# Side-chain substitutions in a nanobody designed against an *Anaerobacillus* FeS cluster biogenesis protein

The target is an FeS cluster biogenesis domain-containing protein from *Anaerobacillus*, or possibly one domain of it: MEILFTEAAHNYINEYLKCEGALLLFYDTDGCGCAVNGVPVLFITSQKDVEMLEQIKTNGIPIYMYKKHTVFFDDQLNIDYVNGRLKLFSKNQVFVHKMAFKKLENHE

The starting binder is a 122-residue nanobody: QVQLQESGGGLVQAGGSLRLSCAASGNTRGIFEYGWYRQAPGKEREFVASIYIFGSTDYADSVKGRFTISRDNAKNTVYLQMNSLKPEDTAVYYCAVSDYLDYDVSDEYDYWGQGTQVTVSS

The predicted pose of the binder on its target:
Amino acid sequence: MEILFTEAAHNYINEYLKCEGALLLFYDTDGCGCAVNGVPVLFITSQKDVEMLEQIKTNGIPIYMYKKHTVFFDDQLNIDYVNGRLKLFSKNQVFVHKMAFKKLENHE
Amino acid sequence: QVQLQESGGGLVQAGGSLRLSCAASGNTRGIFEYGWYRQAPGKEREFVASIYIFGSTDYADSVKGRFTISRDNAKNTVYLQMNSLKPEDTAVYYCAVSDYLDYDVSDEYDYWGQGTQVTVSS
Repeated sequence: MEILFTEAAHNYINEYLKCEGALLLFYDTDGCGCAVNGVPVLFITSQKDVEMLEQIKTNGIPIYMYKKHTVFFDDQLNIDYVNGRLKLFSKNQVFVHKMAFKKLENHE
Repeated sequence: QVQLQESGGGLVQAGGSLRLSCAASGNTRGIFEYGWYRQAPGKEREFVASIYIFGSTDYADSVKGRFTISRDNAKNTVYLQMNSLKPEDTAVYYCAVSDYLDYDVSDEYDYWGQGTQVTVSS
């Protein structure tokens, strides 16, 4: 599995990631385990939250995922920044037109 | 929009325990973080604990080892188990949540409860 950023997406994400954050692509099934209701969300979190997760090959910033989530996507994904939002898609389908992008609070 | 209702507060002696609950209702689909904050009279509201949808937790140093946050996804409810309570834990405890249904990258909580009083007597 590989995820490719466009230059626009890379620049946008880097404004929030800084040097210490980690990207987590999370597939939120609302607790039901049901693939049909899953929502992809891109989180910026701490390195401790992703250290045991699978690292996905990218053309830039590493993305981490739960291994069980990778089966709901295609072998190659793209992230673009379009109309002020991130878009997640493959050559076959658009997974989300306006993907939520959230920086998790760093509580001291 | 999300509504939060805290419960489980009360009066307890030092060394005692309480369990706070926060029930979320309304459009809860996009909640990705639950948090507990507290505010003592004359002080600023301070972070206590948080839990993310992926299970990771965070705690203020002052409560580590004494407080445990947990979540029941089926009931849209988060709990704060408070053990070894001290008089300095006396405060109004607030539940807060963040959701991803807005597209703001902000790390501020979107919704807050009305609070529940915890009083720890010496």

The site centres on target strands bearing the hydrophobic L24, F26, V39, V41, F43 and L104. Around these lie the target's acidic D28, D30 and D49, its basic K102, and a tail running from E105 to E108. All three nanobody CDRs take part. Numbering is sequential along each chain, with no antibody scheme applied.

All structures and outcomes described here are computed, and none is measured. Each mutant is made from, and compared with, the best design so far, called the template. Substitutions always belong to the binder.

## 1. E33I and S98G

With E33I in CDR1 and S98G in CDR3, predicted affinity increases. Position 33 gives up its hydrogen bond to target H107, and position 98 has no lasting target contact in either form. Elsewhere, binder V105 and D107 gain backbone hydrogen bonds to target K103 and K102, respectively, and D107 no longer sits near the like-charged target E105, although binder Y109 loses its bond to target H107. CDR3 may be settling more favourably, but neither substitution can be credited alone. Both enter the template.

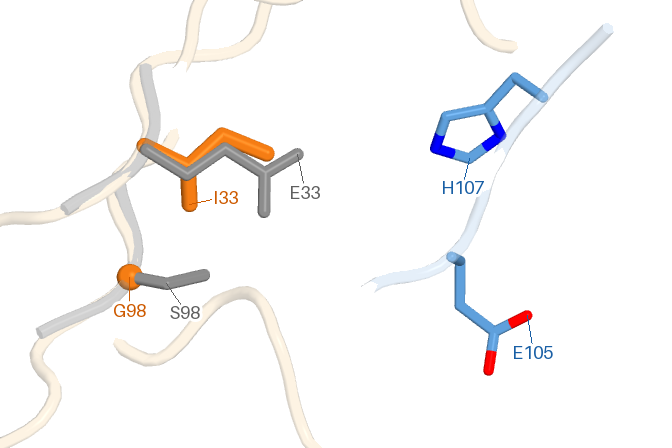
E33I and S98G with target E105 and H107; in the close-ups, old side chains are gray, new ones orange and target residues blue. In every panel, a dashed line is a polar contact in that particular model; a bond that most other predictions lack is treated as absent in the text.

## 2. D104Y and Y109V

The CDR3 mutant carrying D104Y and Y109V is a far poorer predicted binder, with no reliably modelled complex. In the template, binder D104 hydrogen-bonds through its backbone to target K102, while Y109 only grazes target H107. These contacts do not explain so large a loss; a disturbed loop shape is one possibility.

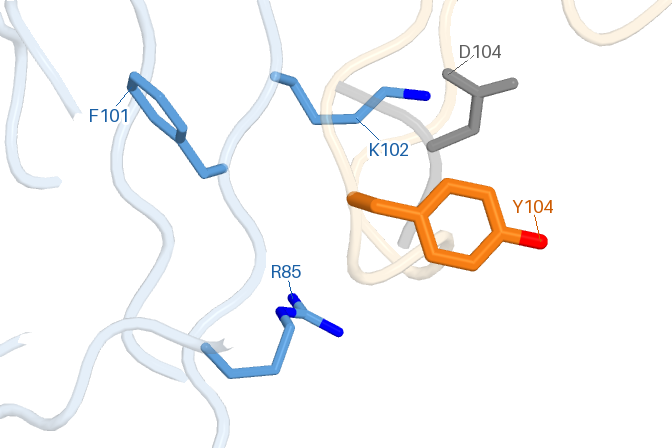
D104Y with target R85, F101 and K102.

## 3. Y100L and D102L

Combining Y100L and D102L in CDR3 is expected to hurt severely, and the binder's placement becomes uncertain. Binder Y100 lies against target D28, V39, V41, A100 and K102 and hydrogen-bonds to D28, while binder D102 makes a backbone bond to target K102. Leucine offers neither the tyrosine's flat ring nor its hydroxyl, though the lost charge at 102 may also matter.

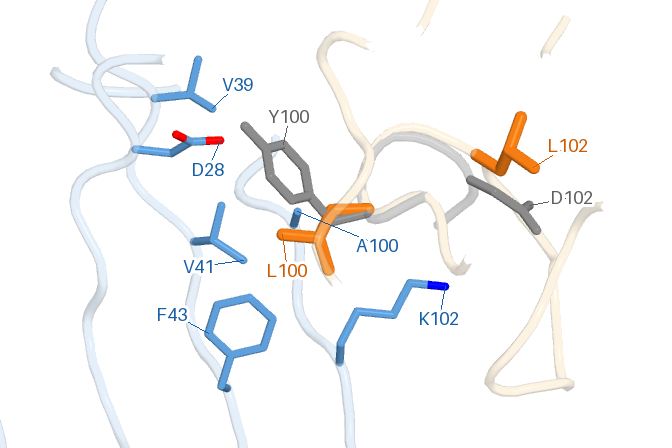
Y100L and D102L, laid onto the template's pose, with target D28, V39, V41 and K102.

## 4. I53F and F54V

For I53F with F54V, both in CDR2, the predicted effect is strongly negative, and no dependable binding mode emerges. Binder I53 rests on target F26 and F43, and F54 spreads across target L24, F26, D49, Y66 and L104. Both positions remain hydrophobic, which suggests that shape matters here: the larger residue may crowd the patch, or the smaller may leave it uncovered.

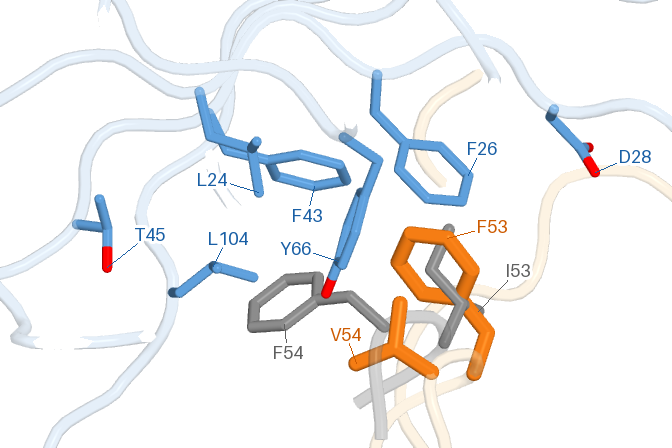
I53F and F54V with target L24, F26, F43, Y66 and L104.

## 5. R29K and Y100F

Predicted affinity decreases sharply with R29K in CDR1 and Y100F in CDR3, leaving the docking unresolved. Binder R29 forms a salt bridge with target D28 and hydrogen-bonds to the backbone of target D28 and N37. Lysine keeps the charge but lacks arginine's planar array of donors, and phenylalanine lacks the hydroxyl of Y100. Two conservative substitutions thus alter both partners of target D28 at once.

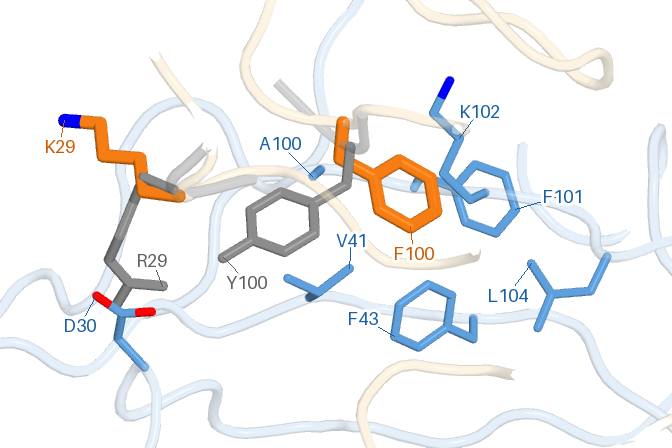
R29K and Y100F, laid onto the template's pose, with target D30, V41, F43 and K102.

## 6. R29N and Y100W

R29N and Y100W give a much poorer predicted binder, whose position on the target is in doubt. Asparagine is neutral and cannot reproduce the salt bridge to target D28. Tryptophan is aromatic, but its larger ring may fit badly against target V39 and V41, and its donor points differently from a tyrosine hydroxyl. Either could be responsible.

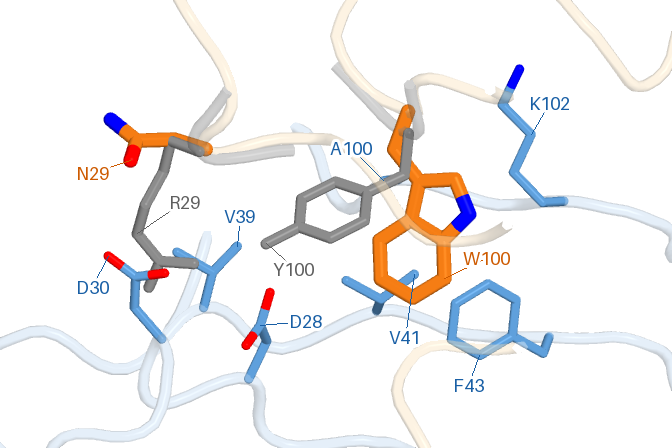
R29N and Y100W, laid onto the template's pose, with target D28, D30, V39 and V41.

## 7. F32H and I53M

The pair F32H, in CDR1, and I53M, in CDR2, is expected to hurt greatly, and yields no trustworthy complex. Binder F32 nestles against target F43, K102 and L104, and I53 shares the contact with F43. A polar imidazole probably suits this largely nonpolar surface less well, and flexible methionine may fit less snugly than isoleucine.

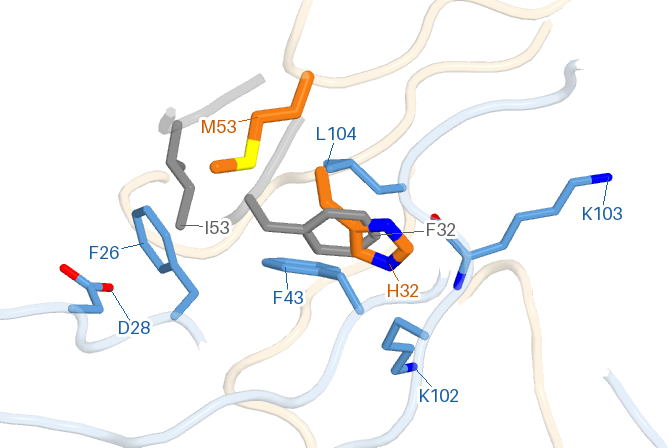
F32H and I53M with target F26, F43, K102 and L104.

## 8. Y59W and D104S

With Y59W in CDR2 and D104S in CDR3, predicted affinity decreases steeply and the model cannot place the binder with assurance. Binder Y59 has no persistent target contact, and serine could in principle keep the backbone bond from position 104 to target K102. The contacts leave the loss unexplained, although this mutant, like mutant 2, lacks D104.

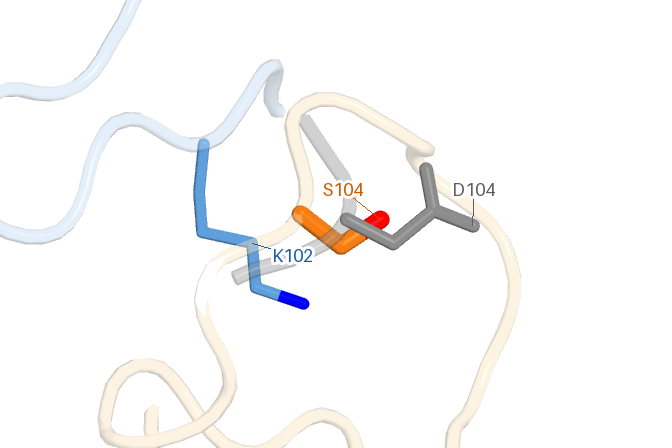
D104S with target K102.

## 9. F54Y

F54Y alone makes a poorer predicted binder. The tyrosine keeps the contacts with target L24, F26 and Y66, adds one with target F43 and hydrogen-bonds to target T45, but it leaves target D49 and L104. Accommodating the hydroxyl seems to shift the ring, at a cost that the new hydrogen bond does not repay.

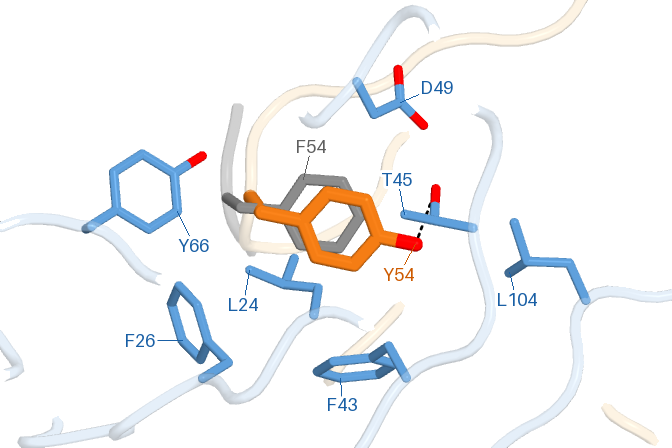
F54Y with target L24, F26, T45, D49, Y66 and L104.

## 10. Y100S

The predicted effect of Y100S is strongly negative, and the complex is no longer well defined. Serine retains a hydroxyl but is probably too short to reach target D28 or cover target V39 and V41. This single substitution shows the importance of position 100. With the leucine, phenylalanine and tryptophan mutants, it suggests that ring and hydroxyl are needed together.

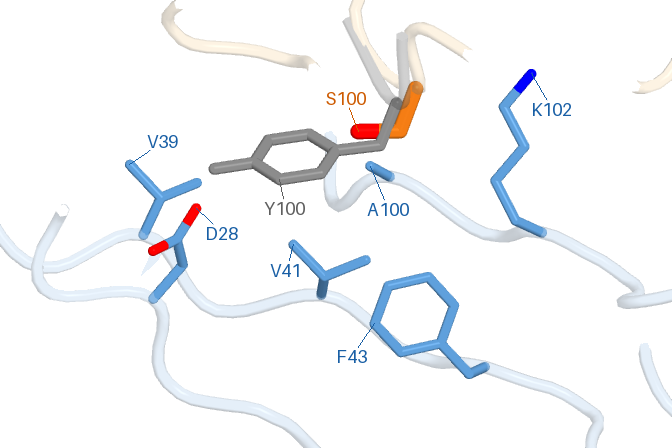
Y100S, laid onto the template's pose, with target D28, V39, V41 and K102.

## 11. R29T

R29T is expected to hurt badly, with no convincing arrangement of the two chains. Short, neutral threonine cannot replace the arginine's salt bridge to target D28, and is unlikely to reach the backbone of target N37. On this template, then, changing position 29 is sufficient to undermine the modelled interface.

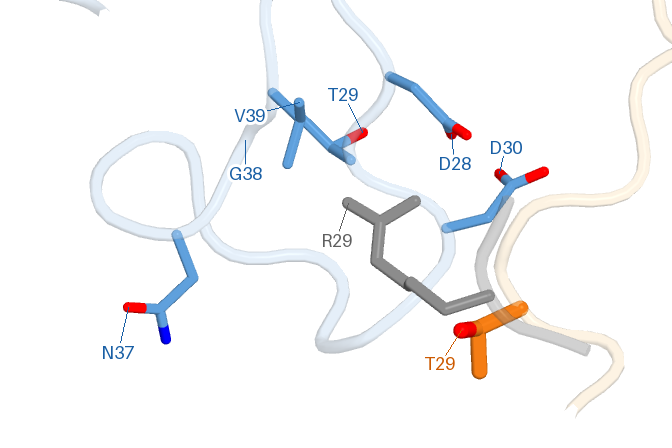
R29T with target D28, D30 and N37.

## 12. R29L and Y103R

Together, R29L and the CDR3 substitution Y103R produce a far poorer predicted binder that docks only uncertainly. Leucine brings no charge or side-chain donor to the acidic target D28 and D30. Binder Y103 leans on target R85, where another arginine could be repelled. Given mutant 11, losing R29 may be explanation enough.

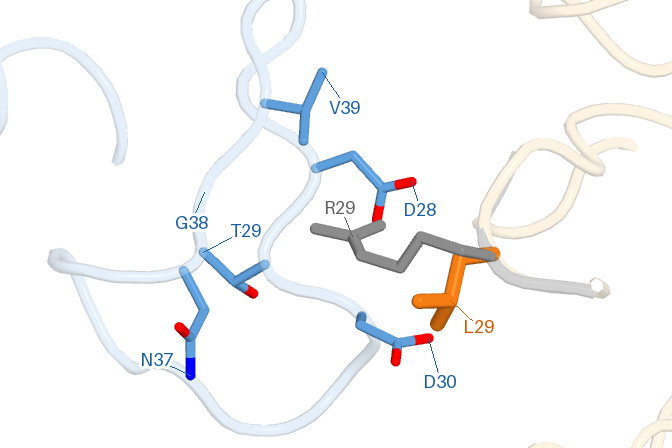
R29L, laid onto the template's pose, with target D28, D30 and N37.

## 13. L101S

Predicted affinity increases with L101S in CDR3. Neither leucine nor serine holds a contact with the target, but in the mutant binder I53 also meets target D28, and F54 meets target F43. The benefit appears indirect, perhaps a small adjustment that seats CDR2 more fully. L101S joins the template.

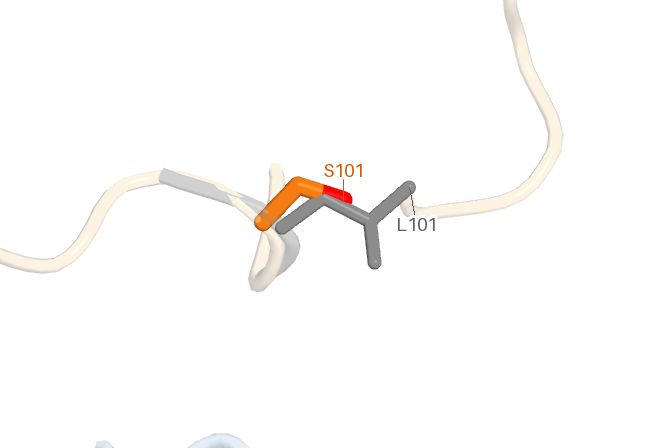
L101S, with no target residue near enough to be drawn.

## 14. Y59Q and Y103V

The predicted effect of Y59Q with Y103V is negative. Position 59 loses a marginal contact with target E108, and V103 merely brushes target K102 where the tyrosine lay against target R85. Binder F54 also loses target F43, and V105 its backbone bond to target K103. An aromatic ring stacks well against arginine, so its removal is a plausible, though unisolated, cause.

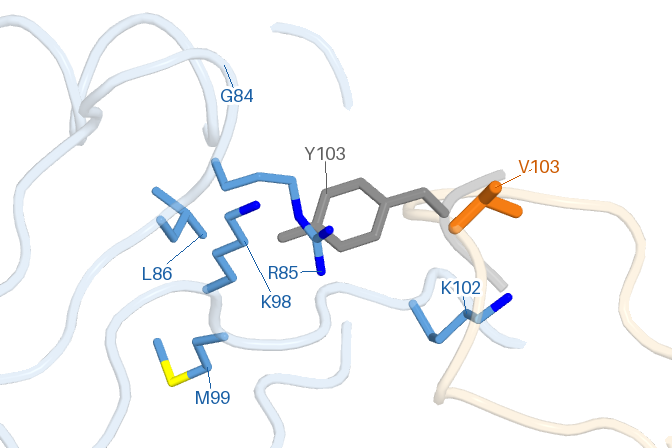
Y103V with target R85, K98 and K102.

## 15. Y52R and D107S

Y52R in CDR2 and D107S in CDR3 make a far better predicted binder. R52 preserves the tyrosine's contact with target L104 and its hydrogen bond to the backbone of target E105, and adds a salt bridge to target D49. S107 keeps the backbone bond to target K102 while shedding a negative charge. The salt bridge is the most visible explanation, but the substitutions are not tested separately. Both are carried forward.

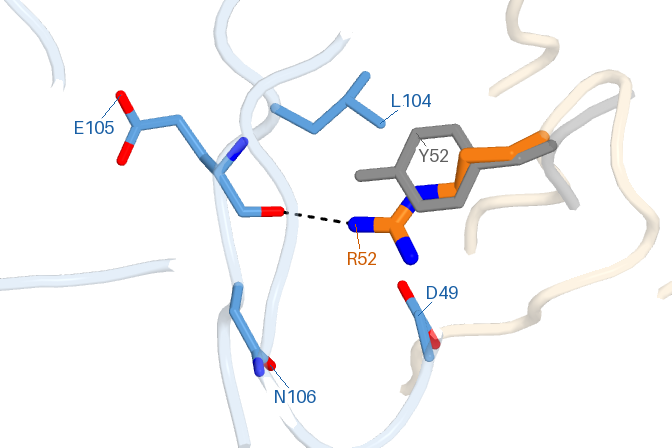
Y52R with target D49, L104, E105 and N106.

## 16. R29Q and I53L

With R29Q and I53L, predicted affinity decreases. In the template, binder R29 now forms salt bridges with target D28 and D30 and bonds to the D28 backbone, whereas Q29 only rests against target G31. L53 keeps the isoleucine's contacts with target F26, D28 and F43, and binder F54 gains target T45. The lost arginine interactions are the likelier cause.

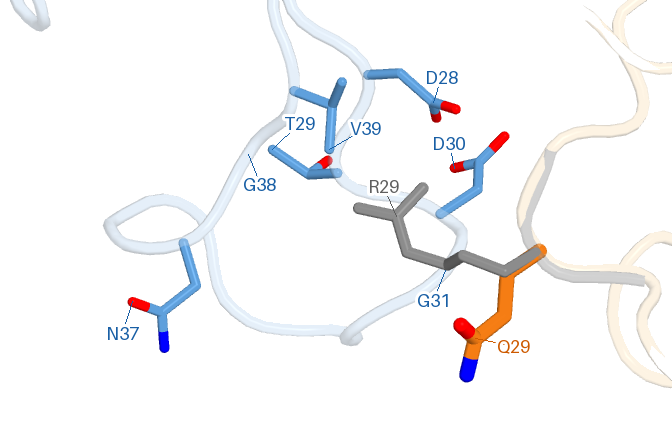
R29Q with target D28, D30 and G31.

## 17. Y100H and D104E

Y100H combined with D104E is expected to hurt substantially, and the binding geometry becomes unreliable. Histidine has a ring and can donate a hydrogen bond, but may be too short and polar to span target V39, V41 and D28 as tyrosine does. Glutamate preserves the charge at 104 but lengthens the side chain, and its share of the loss is unknown.

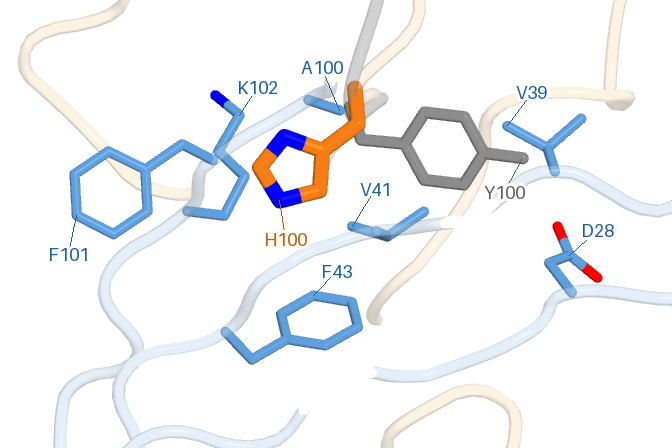
Y100H, laid onto the template's pose, with target D28, V39, V41 and K102.

## 18. R29S and D58E

The mutant with R29S and, in CDR2, D58E is a much poorer predicted binder. S29 scarcely reaches target D28, and the salt bridges are gone. E58 keeps the hydrogen bond to the backbone of target H107 but loses the one to its side chain, while meeting target N106 and escaping the like-charged target E108. The loss is consistent with the other position 29 mutants, though D58E may contribute.

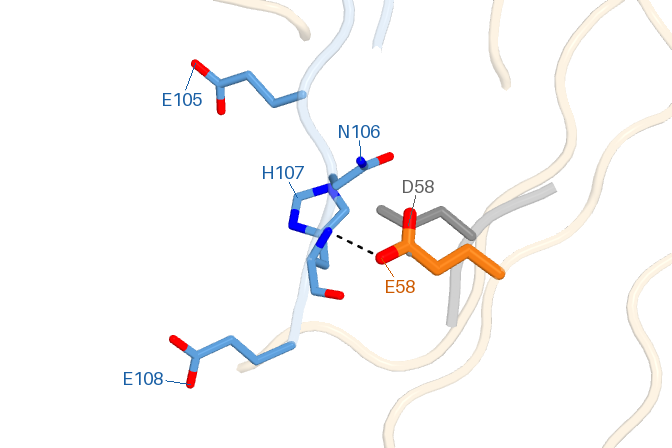
D58E with target N106, H107 and E108.

## 19. R29Y

For R29Y, the predicted effect is strongly negative. The tyrosine lies against target G31 and reproduces none of the arginine's bonds to target D28 and D30. Binder D58 also loses a hydrogen bond to target H107, and binder D102 trades its salt bridge with target K102 for a backbone bond. Bulk and a hydroxyl apparently cannot replace a guanidinium group beside this acidic loop.

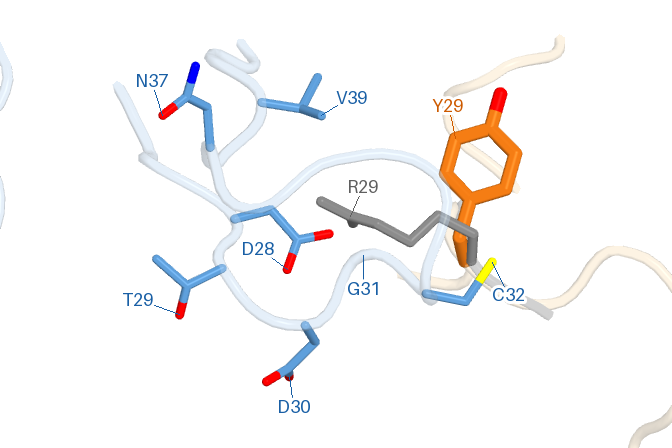
R29Y with target D28, D30 and G31.

## The final design and what the target favours

The best design is mutant 15, which carries E33I, Y52R, S98G, L101S and D107S. It is a far better predicted binder than the starting nanobody, and its interface is modelled with confidence.

Its sequence is: QVQLQESGGGLVQAGGSLRLSCAASGNTRGIFIYGWYRQAPGKEREFVASIRIFGSTDYADSVKGRFTISRDNAKNTVYLQMNSLKPEDTAVYYCAVGDYSDYDVSSEYDYWGQGTQVTVSS

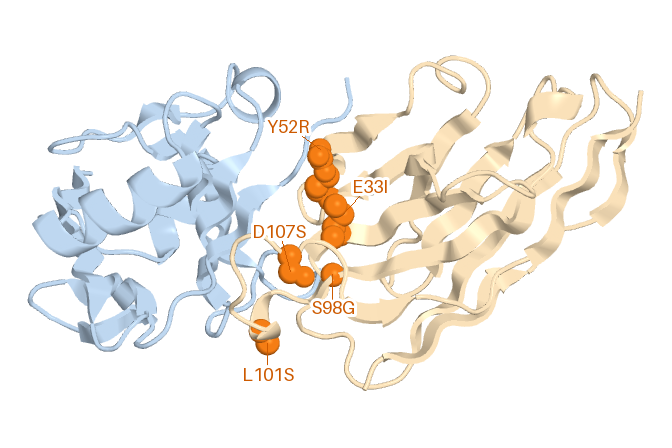
The final complex, with the target pale blue, the binder pale orange and side chains that differ from the start as orange spheres.

The predictions favour hydrophobic cover of the target's strands, bordered by well-placed polar groups. Binder F32, I53 and F54 supply the cover over target L24, F26, F43 and L104. Binder Y100 lays its ring on target V39 and V41 and bonds to target D28, while R29 pairs with target D28 and D30. Arginine also suits position 52, where it reaches target D49, although its predicted benefit is seen only together with S107.

Along the target's final strand, the models favour a CDR3 that makes backbone bonds to target K102 and K103 through binder D104, V105 and S107, with Y103 against target R85. Binder D58 holds target H107 in the tail. Changes away from the contacts can be favourable too, as serine at 101 illustrates.

The clearest things to avoid are replacing R29 or Y100 and adding a hydroxyl to F54. Mutants altering F32, I53, D58, Y103 or D104 also lose predicted affinity, but always alongside another substitution, so the case for keeping each of these is less certain.